The target, a Streptomyces protein of the antibiotic biosynthesis monooxygenase family: MDAFAEKWEQRAAIMSKKPGFIDTKLHRARASDGRFQLVNVAHWESQEAWEAATADPGFASRADAARESKETPATPNPGLYDVVVTFP

The starting design, a 66-residue minibinder: SLVEYIFLSYPPKNKNGKPVLTPVMAFRFKDIKSEKEYERKAELILDYLIFYPAKEFLKEIRKLNQ

Backbone model:
């Protein structure tokens, strides 16, 4: 898990330099019987900032290569949310 | 003061009064039999997980809702 965490952090650090990035957290299921084993939650100042950041061609080509790989082991389940309340 | 705290807790914190945007990507891995296999499969999706273009993300959401 430590080597995996470092690889995730390296990629997150690249994205974190884009305007409007707030933070991102990767969650691993505690229970083996959970429906989703990994959940990534990111926060951006706006949809416009998120769209601009992810339009970087270098990012898109890396994501497409991973998505189109025959060895990709999982189905993505994307969801888009607004933060409507916080505490603190 | 408590009043200031309450007001700061209700509105989303962004510059233009718009909500903070939260893209969430969840993965279900099939047929995982060991921790080593889990880590290998999780590595294969890192670029997909982090660098996924918003345009393609939104297409996937529309497909799931059809």
């Amino acid at each position: 898990m430590d080597a995996f965490a470092e690889k995730w952090e390296q990629r997150a650090a690249i994205m974190s330099k884009k305007p409007g990035f707030i933070d991102t957290k990767l969650h691993r299921a505690r229970a083996s019987d959970g429906r989703f084993q990994l959940v990534n939650v990111a926060h951006w100042e706006s949809q416009e900032a998120w769209e601009a950041a992810t339009a970087d061609p270098g990012f898109a080509s890396r994501a497409d290569a991973a998505r189109e790989s025959k060895e990709t082991p999982a189905t993505p389940n994307p969801g888009l949310y607004d933060v409507v309340v916080t505490f603190p | 003061s408590l009043v200031e705290y309450i007001f700061l807790s209700y509105p989303p914190k962004n510059k233009n009064g718009k909500p903070v945007l939260t893209p969430v990507m969840a993965f279900r891995f099939k047929d995982i039999k060991s921790e080593k296999e889990y880590e290998r499969k999780a590595e294969l999706i890192l670029d997909y997980l982090i660098f996924y273009p918003a345009k393609e993300f939104l297409k996937e959401i529309r497909k799931l809702n059809q």

The binder lays a strand between two target strands, making backbone hydrogen bonds to both. One binder helix runs past the target's Phe4, Trp8 and a patch of positive charge formed by Lys7, Arg11, Arg62 and Arg67. Another rests against the target's Trp50 and Pro78. All structures and binding effects described here are computed, and none has been measured.

We begin with Thr22→Tyr on the binder's strand, where threonine lies against the target's His43 and Tyr81. By the model, this mutant is far less likely to bind than the starting design. It has no reliable predicted placement, so there are no new contacts to inspect, though the ring may be too bulky here.

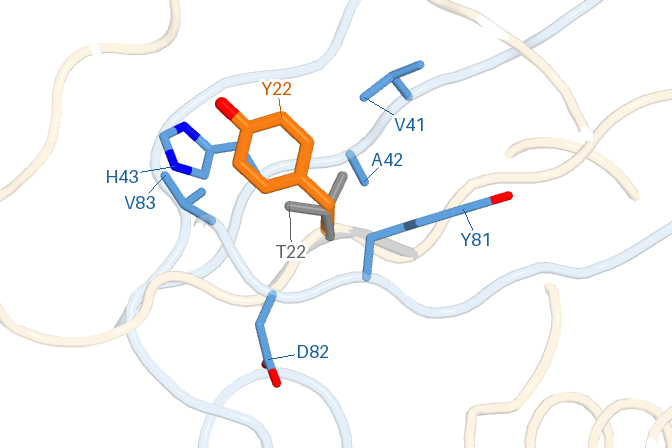
Thr22→Tyr near the target's His43 and Tyr81, with the old side chain gray, the new one orange and target residues blue. Dashes in these pictures mark polar contacts in a single prediction; a bond that most other predictions lack is treated as absent in the text.

Tyr38→Phe removes a hydroxyl from a binder helix. The tyrosine touches the target's Arg28, Gln37 and Leu38, and hydrogen-bonds to the Gln37 backbone. The mutant comes out ahead in the prediction and becomes the running best. Phenylalanine keeps all three neighbors without the hydrogen bond, suggesting that the ring is what matters and the hydroxyl may not repay the cost of leaving water.

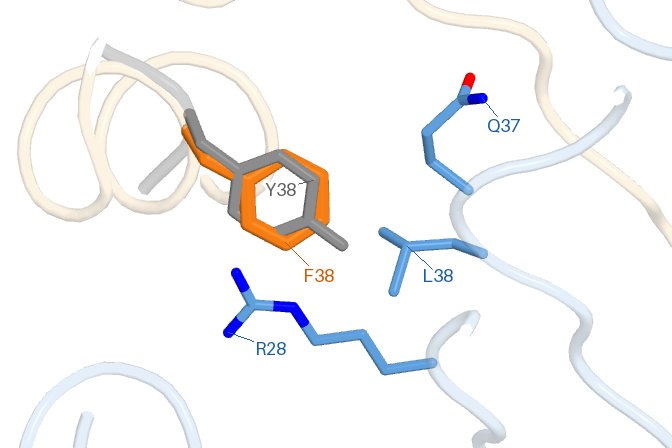
Tyr38→Phe beside the target's Arg28, Gln37 and Leu38.

Pro23→Met/Ala26→Tyr enlarges two strand residues. Proline nestles among the target's Ala42, Trp44, Trp50 and Leu80, while alanine meets target Phe36. The pair is expected to hurt. Met23 loses Trp44, and Tyr26 adds the target's Val39 and Asn77. Either could be crowding the paired strands.

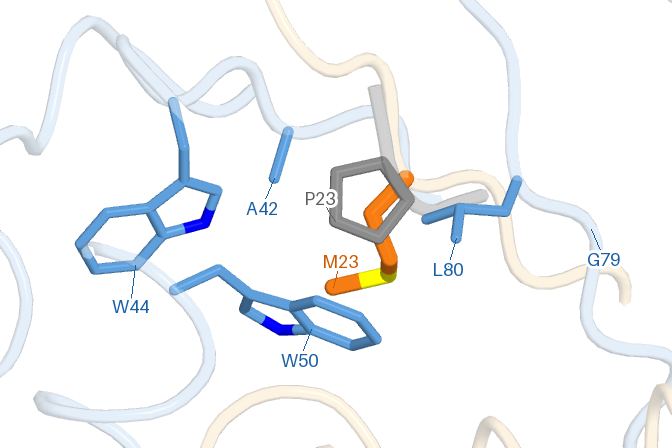
Pro23→Met among the target's Ala42, Trp44, Trp50 and Leu80.

Pro23→Met/Leu44→Glu combines the same methionine with a change to a helix leucine that touches target Pro73. This mutant also falls behind the running best in the prediction. Glu44 still reaches Pro73, and Met23 again loses Trp44. Methionine is the common suspect, but neither mutant tests it alone.

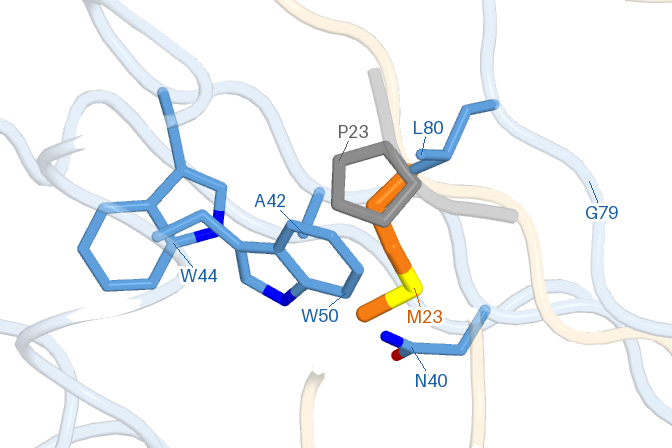
Pro23→Met with the target's Asn40, Ala42, Trp44 and Trp50.

Lys41→Gln/Leu64→Gln changes helix residues that lean on the target's Pro73 and Pro78, respectively. The model finds this mutant more likely to bind, and both glutamines are carried forward. Gln41 stays against Pro73, while Gln64 trades its nonpolar contact for a hydrogen bond to the backbone of target Pro76. That bond may help, as may shedding a positive charge near a basic surface, but the two effects can't be separated.

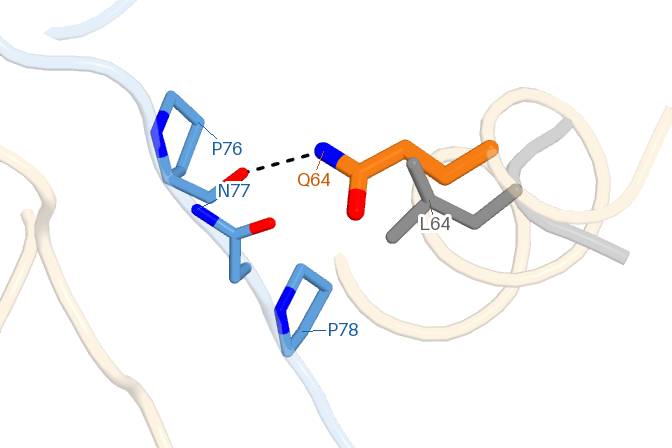
Leu64→Gln beside the target's Pro76, Asn77 and Pro78.

Pro23→Ser/Tyr48→Glu replaces the strand proline beside target Trp50 and a helix tyrosine that rests on target Arg67. The prediction puts this pair far ahead, making it the running best. Ser23 keeps the backbone bond to target Ala42 and the Trp50 contact, and the binder's Thr22 gains a hydrogen bond to target His43. Glu48 lies against the target's Ala66 and Arg67. It forms no salt bridge in the model, but its negative charge plausibly suits these surroundings.

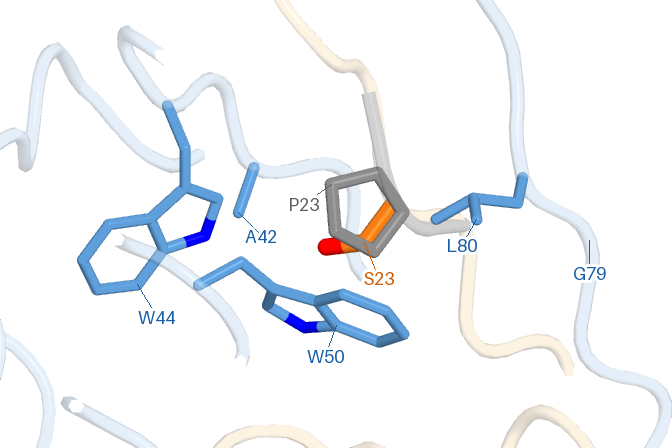
Pro23→Ser near the target's Ala42, Trp44, Trp50 and Leu80.

Tyr52→Lys alters a binder loop residue that also touches target Arg67. By the model, binding becomes less likely. Lysine puts a positive charge close to the arginine, probably replacing a useful ring contact with repulsion.

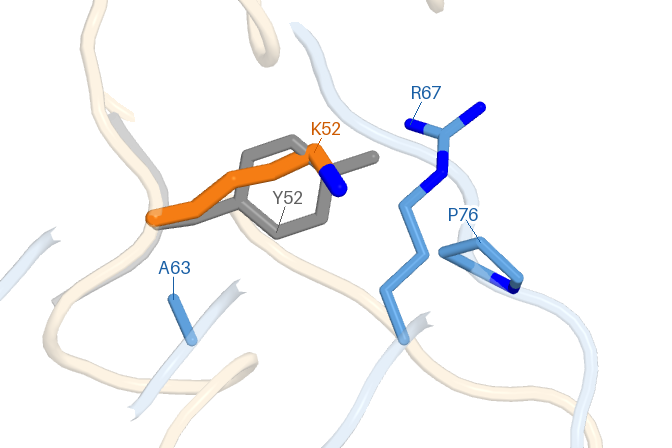
Tyr52→Lys near the target's Ala63, Arg67 and Pro76.

In Leu46→Phe, the original helix leucine sits among the target's Phe4, Lys7, Trp8 and Arg11. The mutant comes out behind in the prediction. Phenylalanine keeps the same four partners, but contacts shift along the helix: the binder's Phe38 loses target Gln37, and its Glu39 loses a hydrogen bond to the target's Met1 backbone. The larger ring may nudge the helix out of place.

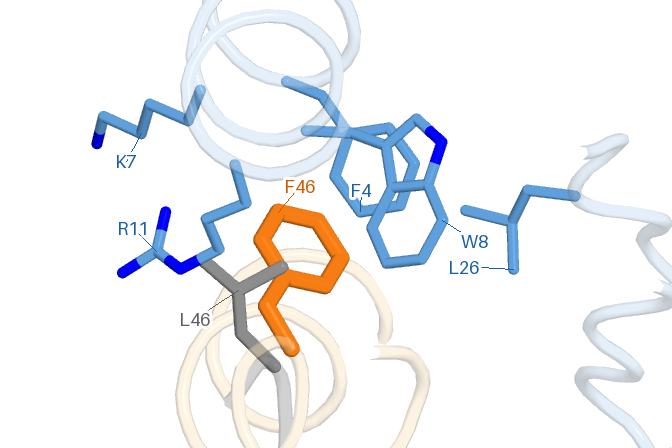
Leu46→Phe among the target's Phe4, Lys7, Trp8 and Arg11.

Thr22→Tyr/Ser23→Pro revisits the strand, where threonine now hydrogen-bonds to target His43 and serine touches target Trp50. Together the mutations are expected to hurt. Pro23 recovers its old neighbors and Tyr22 reaches target Val41, but the His43 hydrogen bond disappears. Given the earlier Thr22→Tyr result, the tyrosine is the likelier cause.

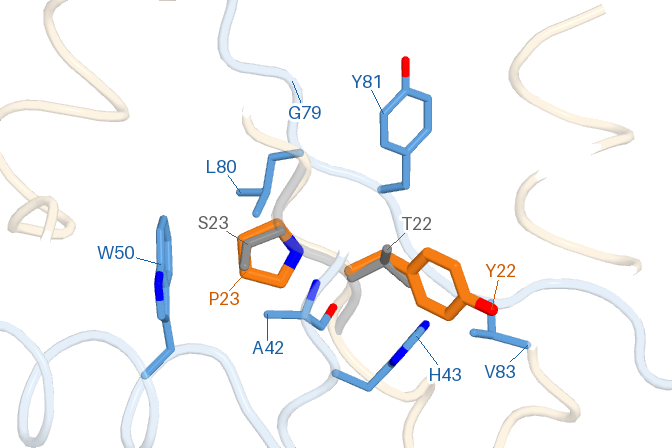
Thr22→Tyr/Ser23→Pro with the target's Ala42, His43, Trp50 and Tyr81.

Val24→Gln/Ala26→Trp changes two residues on one face of the strand. Valine touches the target's Val41 and Tyr81, and alanine its Phe36 and Val39. This mutant is much less likely to bind, by the model. Both backbone bonds and all those neighbors remain, and Trp26 adds target Asn77, so the contacts don't explain the drop. A polar amide in a nonpolar spot or an oversized ring could be responsible.

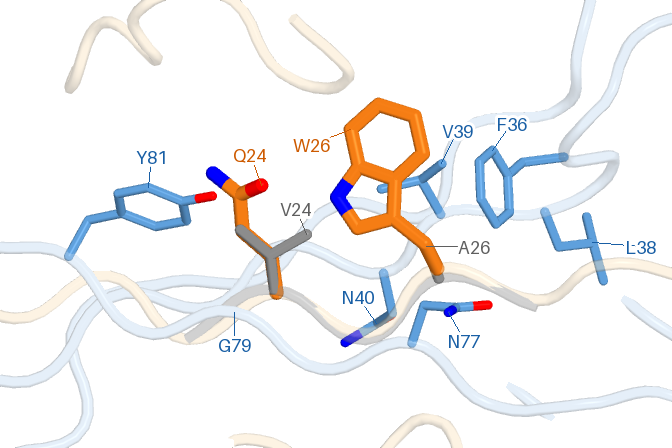
Val24→Gln/Ala26→Trp near the target's Phe36, Val39, Asn77 and Tyr81.

Asp47→Leu swaps a helix aspartate, salt-bridged to the target's Arg11 and Arg62, for a nonpolar residue of similar size. The mutant lands far behind in the prediction. Leucine touches the target's Arg62 and Ala63, but both salt bridges are gone, and the binder's Leu46 loses Arg11 too. The two arginines appear to need a negative partner.

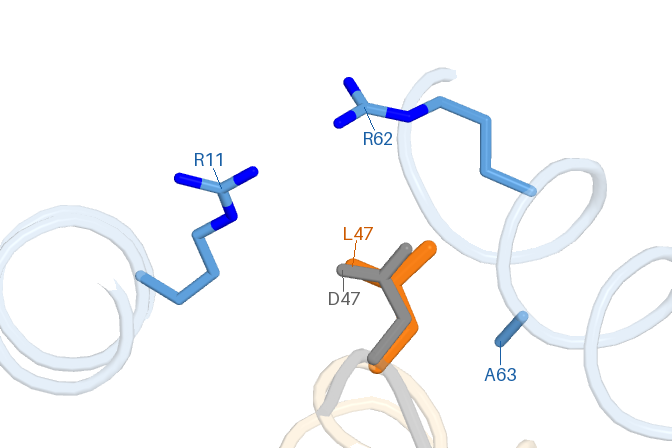
Asp47→Leu beside the target's Arg11, Arg62 and Ala63.

Ser23→Pro, on its own, replaces the serine that touches target Trp50. The prediction is essentially unchanged, and serine stays. Proline regains the target's Ala42, Trp44 and Leu80, while binder Thr22 loses its hydrogen bond to target His43. Either compact residue seems to serve. This points to Glu48 as the source of the large gain from Pro23→Ser/Tyr48→Glu, and to Tyr22 as the liability in Thr22→Tyr/Ser23→Pro.

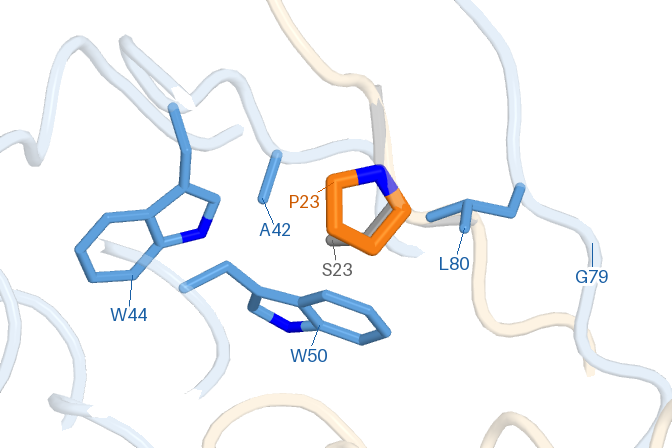
Ser23→Pro among the target's Ala42, Trp44, Trp50 and Leu80.

Glu48→Arg reverses the charge lying against the target's Ala66 and Arg67. The change is expected to hurt. Arginine keeps both contacts and even adds a hydrogen bond to the backbone of target Ala74. With glutamate favored over both tyrosine and arginine, charge seems to matter more here than an extra contact.

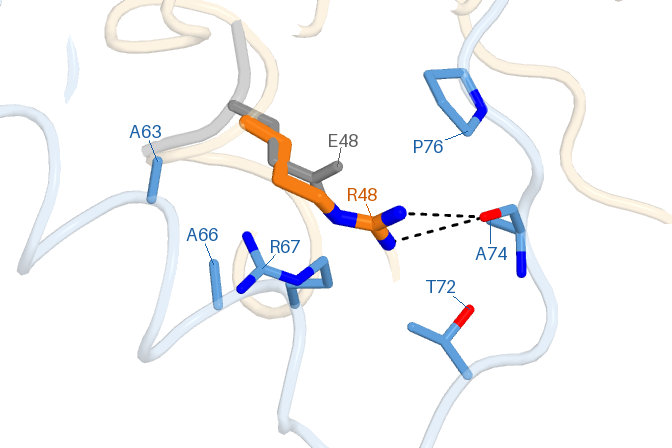
Glu48→Arg near the target's Ala66, Arg67 and Ala74.

Ala54→Val enlarges a helix residue that sits against the target's Trp50 and Glu51 and hydrogen-bonds through its backbone to target Thr54. Binding becomes far less likely, by the model. Valine keeps the two contacts but loses the hydrogen bond, and the binder's Leu58 comes away from Trp50. The branched side chain probably props the helix off the surface.

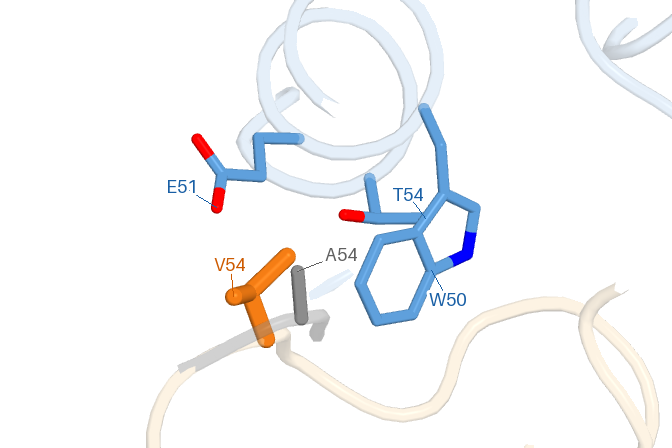
Ala54→Val against the target's Trp50, Glu51 and Thr54.

Arg28→Lys/Pro53→Phe changes both the strand and a loop. The binder's arginine touches target Phe36, close to the like charge of target Arg35, and the proline meets target Ala60. The pair comes out far behind in the prediction. Lys28 keeps only the backbone bond to target Thr75, while Phe53 moves onto target Trp50 and binder Ala54 loses that contact. Disturbing the start of this helix is a plausible cause, though the lysine may share the blame.

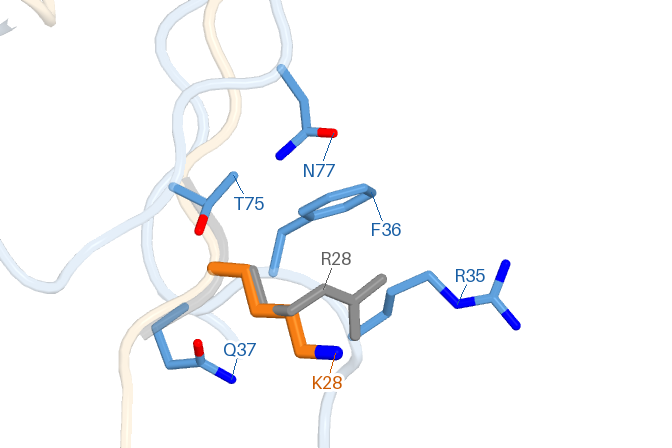
Arg28→Lys near the target's Arg35, Phe36 and Thr75.

Arg40→Lys exchanges a helix residue that only grazes target Pro73. The model sees little difference, and arginine is retained. Lysine makes no lasting contact with the target, as might be expected of a position at the fringe of the interface.

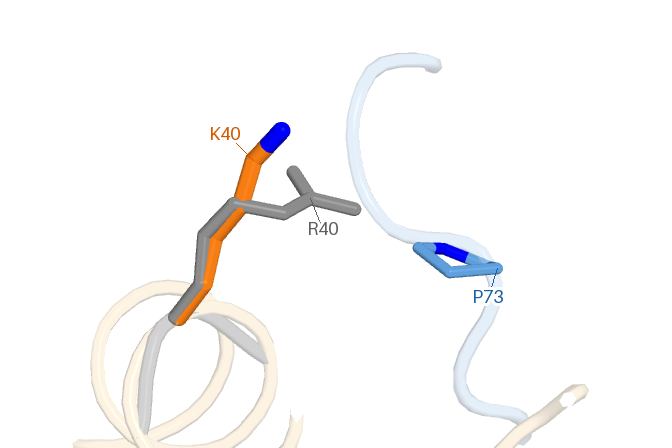
Arg40→Lys near the target's Pro73.

The best design overall carries Pro23→Ser/Tyr38→Phe/Lys41→Gln/Tyr48→Glu/Leu64→Gln. It is far more likely to bind than the starting design, by the model, and its interface is predicted with confidence.

Its sequence: SLVEYIFLSYPPKNKNGKPVLTSVMAFRFKDIKSEKEFERQAELILDELIFYPAKEFLKEIRKQNQ

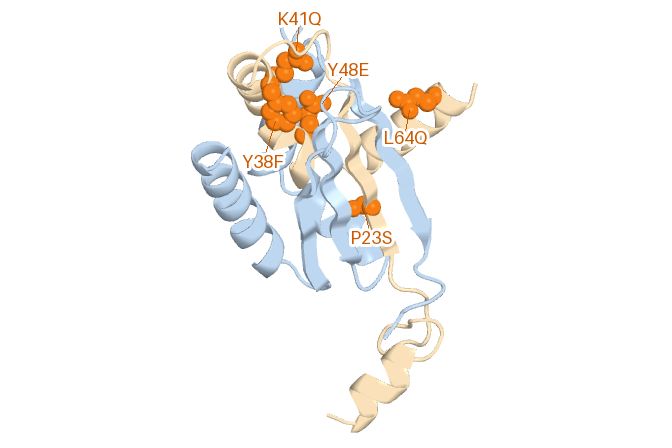
The final complex, with the target pale blue, the binder pale orange and side chains that differ from the start shown as orange spheres.

For this target, the predictions favor a binder strand that pairs with both flanking target strands and keeps its side chains modest: threonine at 22, serine or proline at 23, valine at 24 and alanine at 26. Tyrosine at 22 is disfavored, and every mutant enlarging 23, 24 or 26 beyond these residues fell behind, though always with a second mutation present.

Facing the target's Arg11, Arg62 and Arg67, the predictions favor negative charge at binder positions 47 and 48, and disfavor positive charge at 48 and 52. Elsewhere on the binder they prefer phenylalanine at 38, leucine at 46 and, as a pair, glutamines at 41 and 64. Position 54 does best staying small, with alanine against the target's Trp50. Extra bulk at snug positions is the thing to avoid, even when it keeps or adds contacts.